The target is VapC from Microbacteriaceae, a ribonuclease of the kind found in bacterial toxin–antitoxin systems. The site spans helices and loops in the latter half of its chain, and the binder is an antibody Fv. All structures here are models, so every effect on binding is a prediction rather than a measurement.

Target sequence: MIIVDTNVWSESLRPQPDQAVLAWLREQHREAHLAVTTVHELQFGVLNMPEGARKESLERAVSRMLVQLAPRVISYDYAAAIAHAELRHHARETGRAISSEDGQILAIAALNGASIATRNVRDFDGFGVPIVNPWEAS

Starting Fv: VH: QVQLQQSGAELVKPGASVKLSCKASGYISPASNMNWVRQRPEQGLEWIGWINYYYGNTQYNEKFKGKATLTTDTSSSTAYMQLSRLTSEDSAVYFCARQVPYVGMAYWGQGTLVTVSA VL: DIVMTQSPATLSVTPGDRVSLSCRASQSILSDLHWYQQKSHESPRLLIKYASELESGIPSRFSGSGSGSDFTLSINSVEPEDVGVYYCQNLYSLPFTFGAGTKLELK

The predicted pose of the binder on its target:
């Protein structure tokens, strides 16, 4: 199981996506999952776009993607909240900053014994969750 | 404080299967993973895979897929590794090691010797 | 897979010596490198986590340094009980590969 961060999924929605990332996503199609946090981030990102044809096009693309990925969405449940609290406590003790969104994704990954795929490896490093960077996976 | 107690030594014939156990005592975070590590005679350490205690999800070293099967029994805080279709190359000491959340493999079992002999 | 290369394979020392053990990863693993000590007929023991963090209960003569792909375990004054094999391990990405080990022995 690989929890794929928002920036990896967002790459597939760009006008000229990185072909290595797309190839990686195709190769990992059976293992790739997403935290419910990523659902929130993708939807919010679209809603914040300026009105116009680009926004309307991206709304349809994100909607279609989320329908297809729905069985692979992992919720932030009671156990994830416990794991997140332990993670956040560790971050404070080690002087590490972590956003609420990244903390939720980390907690979901840790609770599920999963890896995280992300471009922002430093944001997730040092929490005991294995990391893959699809931009550097060859 | 976590302690890991592994099952006793196994002597088996080629082609057999064996199921090793690792019982944990103390607090188990839901994010904890039980790792399994092989050490063949006069050789180093090889990571086999891990199992997540809460959901039972597994990650395997590709080298051990089809050889090792990891399971848990949460009611007894016990992790299991089944080794299938044993050959003499599977003769080794097998360790369990618990990854404490957000730190490395801090707790190790005493190891289980598996000897595969015709 | 990330290959972990340790050197030297064997290090013969006298008590009181300062020693350094090298570990190199085949690609950057940031600081997700962990060091273990294994004494004869014992389980591995975690010494250093995240390249430089001394595990609780480990003597202060042990230290770790490095990041990226090059790492060092140092013992600033070797004691006779330090005899054993020292392993580095990648915990950055799966599989969690170990180095082949450095055997520390007394002259």
């Amino acid at each position: 199981m690989i929890i794929v961060d928002t920036n990896v999924w967002s790459e597939s929605l760009r006008p000229q996506p990185d072909q290595a990332v797309l190839a990686w996503l195709r190769e990992q199609h059976r293992e790739a999952h997403l935290a419910v946090t990523t659902v929130h981030e993708l939807q919010f990102g679209v809603l914040n776009m300026p009105e116009g044809a680009r926004k309307e096009s991206l709304e349809r693309a994100v909607s279609r993607m989320l329908v297809q990925l729905a069985p692979r969405v992992i919720s932030y449940d009671y156990a994830a909240a416990i794991a997140h609290a332990e993670l956040r406590h560790h971050a404070r003790e080690t002087g590490r900053a972590i956003s609420s969104e990244d903390g939720q994704i980390l907690a979901i990954a840790a609770l599920n014994g999963a890896s995280i795929a992300t471009r922002n490896v430093r944001d997730f490093d040092g929490f005991g969750v294995p990391i893959v960077n699809p931009w550097e996976a060859s | 404080q976590v302690q890991l107690q592994q099952s006793g030594a196994e002597l088996v014939k080629p082609g057999a299967s064996v199921k090793l156990s690792c019982k944990a005592s103390g607090y188990i975070s839901p994010a904890s993973n039980m790792n399994w590590v092989r050490q063949r005679p006069e050789q180093g350490l090889e990571w086999i895979g891990w199992i997540n205690y809460y959901y039972g999800n597994t990650q395997y070293n590709e080298k051990f897929k089809g050889k090792a099967t990891l399971t848990t029994d949460t009611s007894s805080s016990t992790a299991y590794m089944q080794l299938s279709r044993l050959t003499s190359e599977d003769s080794a000491v097998y360790f369990c090691a618990r990854q404490v959340p957000y730190v490395g493999m801090a707790y190790w079992g005493q190891g289980t010797l598996v000897t595969v002999s015709a | 897979d990330i290959v972990m290369t340790q050197s030297p394979a064997t290090l013969s020392v006298t008590p009181g010596d300062r020693v350094s053990l090298s570990c190199r990863a085949s690609q950057s693993i940031l600081s997700d490198l962990h060091w273990y000590q294994q004494k004869s007929h014992e389980s591995p023991r975690l010494l250093i986590k995240y390249a430089s963090e001394l595990e609780s209960g480990i003597p202060s003569r042990f230290s770790g340094s490095g990041s990226g792909s090059d790492f060092t375990l140092s013992i600033n004054s070797v004691e006779p009980e330090d005899v054993g094999v020292y392993y580095c391990q990648n915990l950055y990405s799966l599989p969690f590969t170990f180095g082949a080990g450095t055997k520390l022995e007394l002259k």

Numbering runs sequentially along each chain. Antibody residues carry VH or VL, and unlabeled residues belong to the target. Each candidate is built on and compared with the reference, the best design so far.

Predicted affinity following VH N52A turns out higher. This CDR-H2 asparagine hydrogen-bonds to the backbone of A110 and L111 and rests against N112 and G113, whereas alanine only grazes the loop. Lost contacts cannot explain a gain, but the bonds may not repay the cost of stripping water from the amide. The candidate becomes the reference.

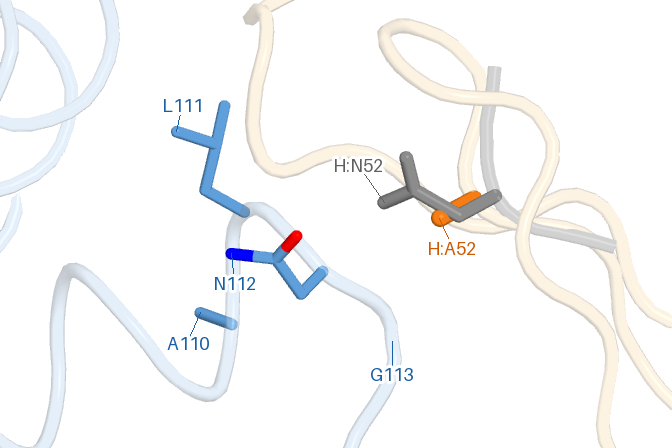
VH N52A beside A110, L111, N112 and G113, with the old side chain gray, the new one orange and target residues blue. Dashes in these pictures mark polar contacts in a single prediction; some don't hold up in repeat predictions, and the text doesn't count them.

As a variant of the reference, VH Y54F + VL F96Y is predicted to bind about equally well. One ring loses a hydroxyl and the other gains one, yet VH 54 still lies against A79 and L111, and VL 96 against P130. The rings appear to supply these contacts, and the reference stands.

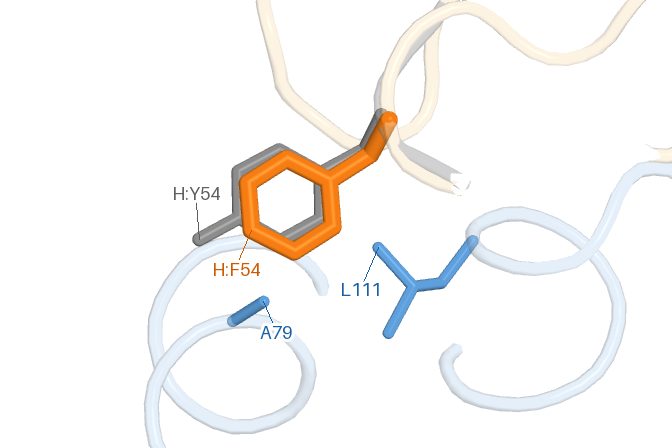
VH Y54F with A79 and L111.

Predicted affinity for VL Y50Q stays about the same. Glutamine in CDR-L2 keeps the tyrosine's contact with G126 but loses its hydrogen bond to the G128 backbone. A new bond from VL D32 to the G126 backbone may compensate. The swap is not kept.

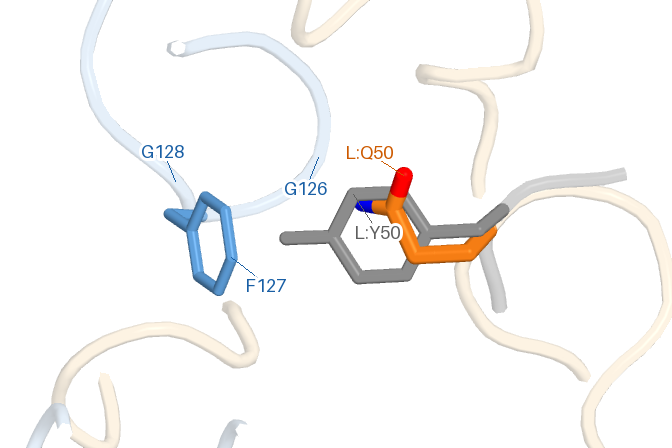
VH-independent swap VL Y50Q beside G126, F127 and G128.

Checked in silico, VH W50E looks like a downgrade. The CDR-H2 tryptophan covers G113 and P130 and hydrogen-bonds to the G113 backbone, while glutamate scarcely reaches G113. Glycine leaves the backbone exposed, which probably suits a broad ring with a hydrogen-bond donor better than a carboxylate. Tryptophan stays.

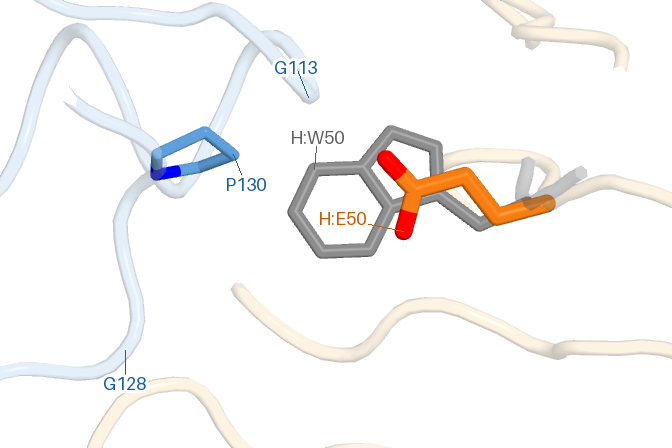
VH W50E with G113, G128 and P130.

Modeled affinity following VH Y55K + VL D32E turns out higher. Lysine in CDR-H2 gives up the tyrosine's packing on L111 and N112 and its hydrogen bond to D77, which VH Y54 now bonds instead. In CDR-L1, glutamate still sits near the like charge of D125, but the longer side chain packs against it and bonds to the G126 backbone. VL S31 also gains a bond to D125, while VH N57 loses one to N112. Neither swap can be credited alone, and both enter the reference.

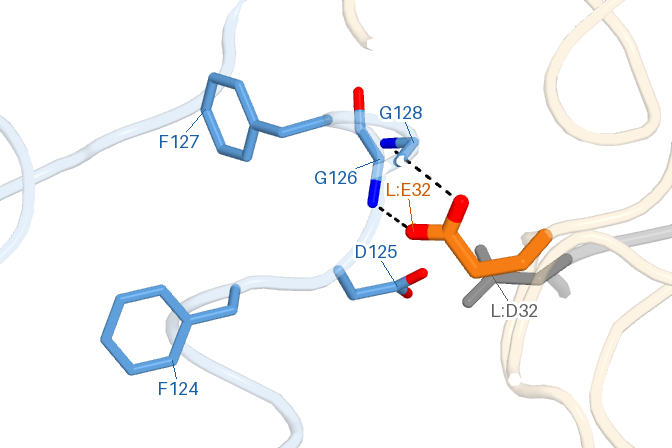
VL D32E beside the loop from F124 to G128.

VL E32Y + VL E53T is predicted to be a much weaker binder than the reference. Tyrosine removes the like-charge pairing, bonds to the backbone of F124 and G126, and packs on D125, G128 and I131. Threonine in CDR-L2, however, loses the glutamate's salt bridge to R96, and hydrogen bonds from VH Y54, VH Q59 and VL S31 disappear. The broken bridge or a ring that shifts the fit could be responsible. Both swaps are dropped.

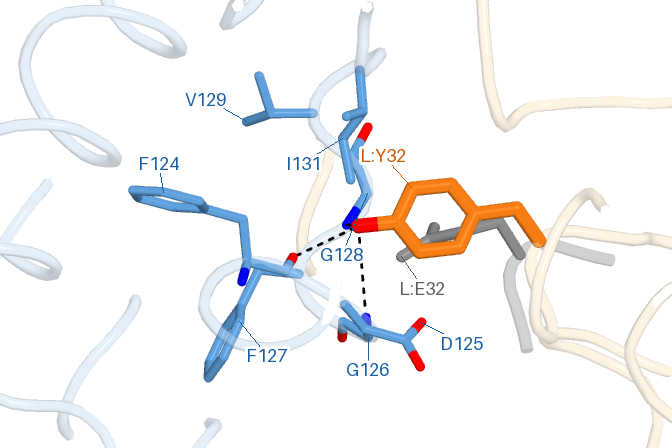
VL E32Y with the loop from F124 to V129, and I131.

Predicted affinity for VH I28T + VH V103E goes up. Neither residue at VH 28 in CDR-H1 makes steady contact. In CDR-H3, glutamate hydrogen-bonds to H90, where valine had no lasting partner. That bond is a plausible source of the gain, though the swaps are not tested apart. Both are carried forward.

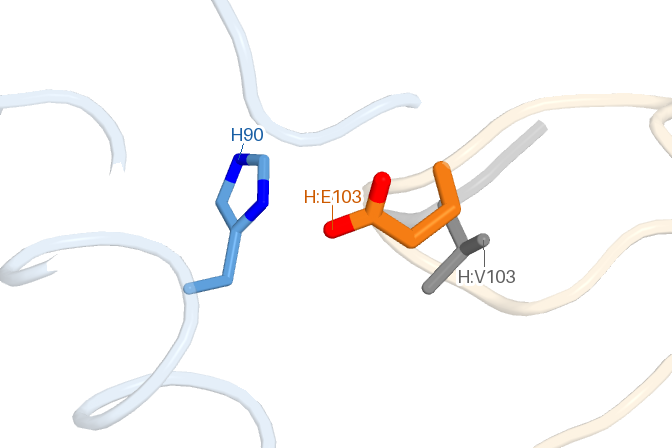
VH V103E with H90.

In the model, VH A31I + VH S32D looks like a downgrade. Isoleucine in CDR-H1 presses on A83, E86, L87, A110 and L111, most of which alanine brushes, and VH 32 remains without steady contact. Meanwhile VH P30 loses I82 and L111, and VH Y102 loses its bond to the A83 backbone. The added bulk may displace these neighbors, although the new charge could also matter. The pair is rejected.

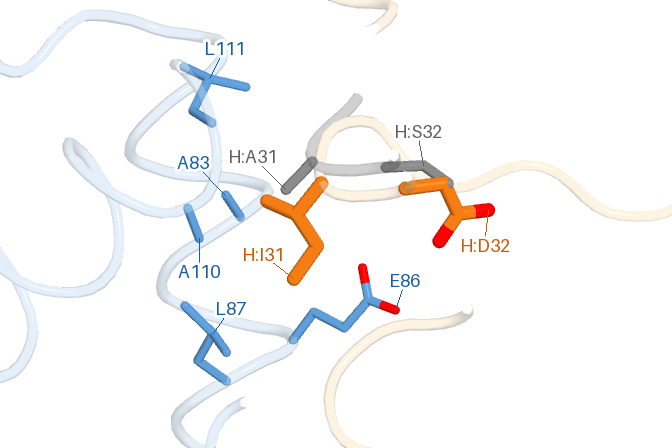
VH A31I + VH S32D near A83, E86, L87, A110 and L111.

Computed affinity following VH P101T + VL F96L is essentially unchanged. Threonine in CDR-H3 reaches A110, where proline had no steady contact, while leucine in CDR-L3 keeps little of the ring's contact with P130. VH Q99 and VH Y102 lose bonds to the target backbone as VH N57 regains one to N112. These shifts may cancel, and the reference remains.

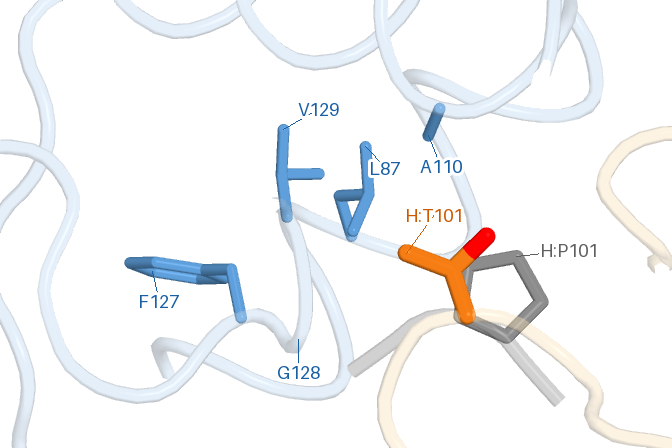
VH P101T near L87, A110, F127, G128 and V129.

On its own, VH P101T is predicted to bind about as well as the reference. Threonine now just skims E86, L87, F127 and G128. VH Y102 again loses its bond to A83, along with packing on E86 and L87, while VH A31 gains contact with A110. The swap seems only to redistribute contacts and is set aside.

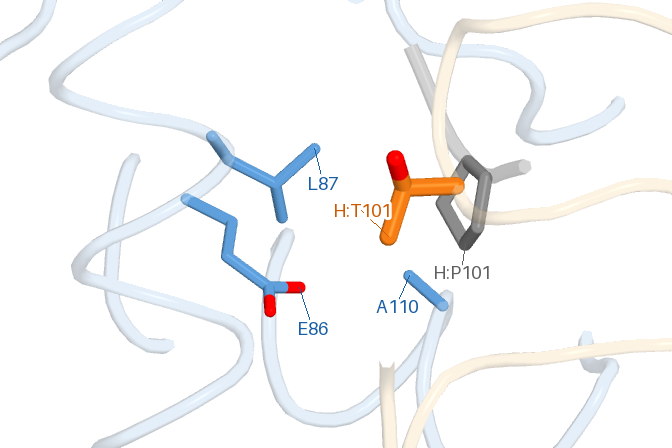
VH P101T with E86, L87 and A110.

Predicted affinity for VL I29V + VL E32S stays about level. Valine in CDR-L1 adds only a faint touch on D125. Serine hydrogen-bonds to D125, removing the like charge but giving up the bond to the G126 backbone. An acid at VL 32 thus appears dispensable, but the reference is retained.

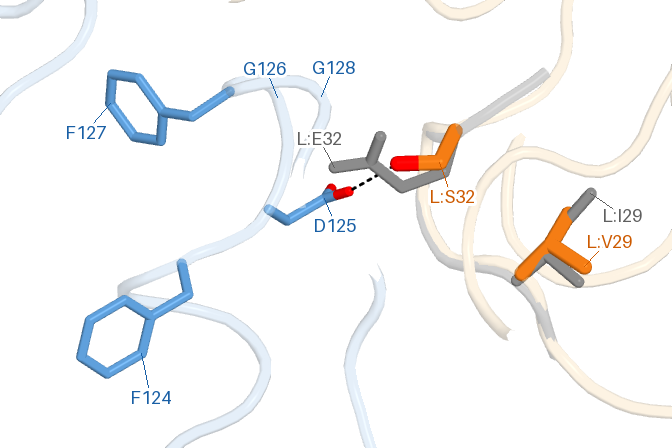
VL I29V + VL E32S beside the loop from F124 to G128.

Checked in silico, VL L91M looks like a wash. Both nonpolar side chains in CDR-L3 hardly meet P130, so there is probably little to gain or lose, although VL Y50 slips off F127. Leucine stays.

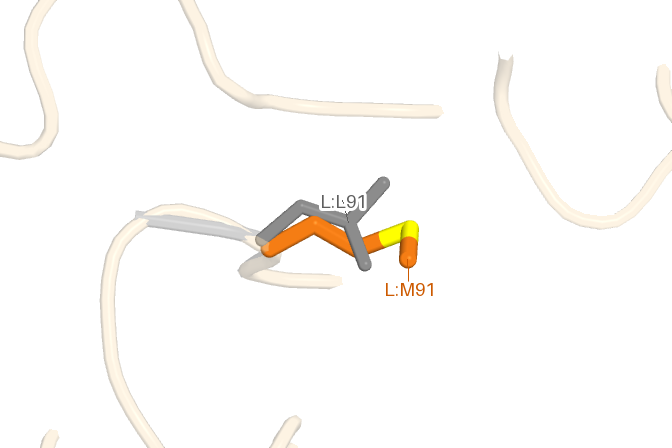
VL L91M, with no target residue close enough to be drawn.

Modeled affinity following VH Y54P + VL S31N turns out far lower. Proline loses the tyrosine's bond to D77 and nearly all its packing on A79, L111 and N112, and it may also distort CDR-H2. Asparagine loses both of the serine's bonds to D125. VH K55 forms a salt bridge with D77, which is evidently not enough. Either swap could dominate the loss, and neither is kept.

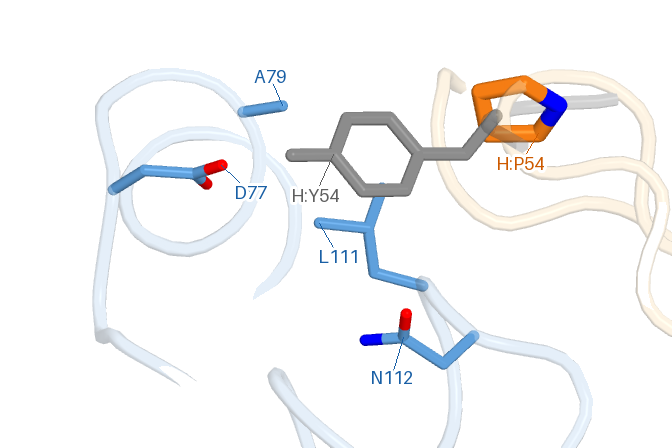
VH Y54P with D77, A79, L111 and N112.

As a variant of the reference, VL F96V is expected to be about equally effective. Valine has no steady contact with P130, but small gains appear at VH A31, VH N57 and VL L91. Together with the tyrosine and leucine results, this suggests that VL 96 tolerates a range of sizes. The reference is unchanged.

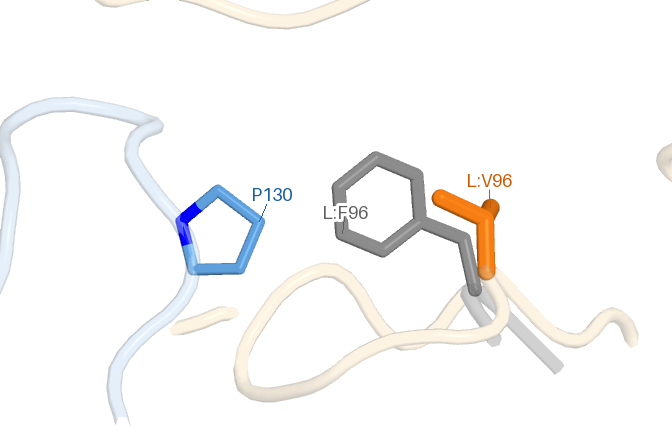
VL F96V with P130.

Predicted affinity for VL L30Y + VL S93Y goes down. Tyrosine at VL 30 keeps V121 and bonds to E136, but loses the leucine's packing on R122 and D125. Tyrosine at VL 93 packs on I131 and V132, where serine made only glancing contact. VL S31 loses both bonds to D125, so the larger rings may unseat CDR-L1. The pair is discarded.

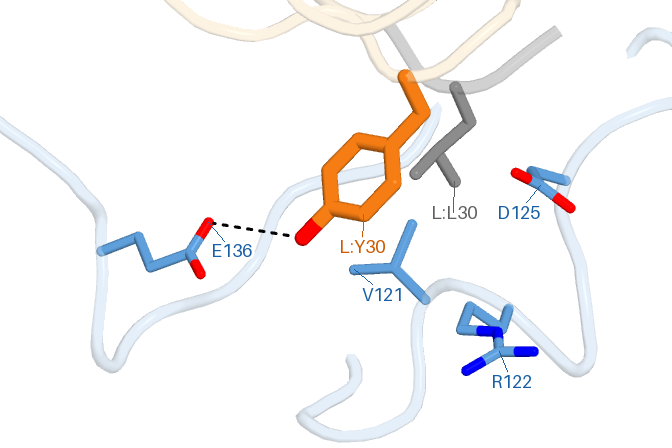
VL L30Y with V121, R122, D125 and E136.

The best design carries VH I28T + VH N52A + VH Y55K + VH V103E + VL D32E. It is predicted to bind far better than the starting Fv, with a confidently modeled interface.

Final Fv: VH: QVQLQQSGAELVKPGASVKLSCKASGYTSPASNMNWVRQRPEQGLEWIGWIAYYKGNTQYNEKFKGKATLTTDTSSSTAYMQLSRLTSEDSAVYFCARQVPYEGMAYWGQGTLVTVSA VL: DIVMTQSPATLSVTPGDRVSLSCRASQSILSELHWYQQKSHESPRLLIKYASELESGIPSRFSGSGSGSDFTLSINSVEPEDVGVYYCQNLYSLPFTFGAGTKLELK

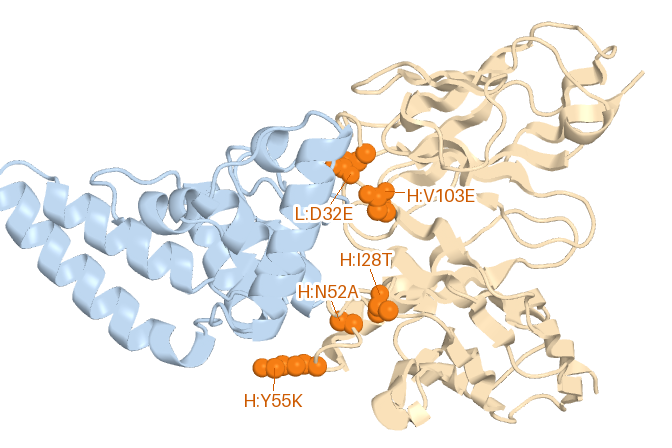
The final complex, with the target pale blue, the Fv pale orange and side chains that differ from the start shown as orange spheres.

Against this target, the predictions favor aromatic side chains over exposed backbone and nonpolar patches: VH W50 on G113 and P130, a ring at VH 54 on A79 and L111, and VH Y102 along E86, L87 and H90. They favor alanine over asparagine at VH 52. The best model also pairs VH E103 with H90, VL E53 with R96 and VL S31 with D125, though these contributions are not isolated. VL 50, VL 91, VL 96 and VH 101 accept the alternatives tried.

The predictions disfavor glutamate at VH 50. Less certainly, because these swaps come in pairs, they disfavor proline at VH 54, losing the salt bridge to R96, and extra bulk at VH 31 or VL 30 to 32, where a side chain's new contacts can come at its neighbors' expense.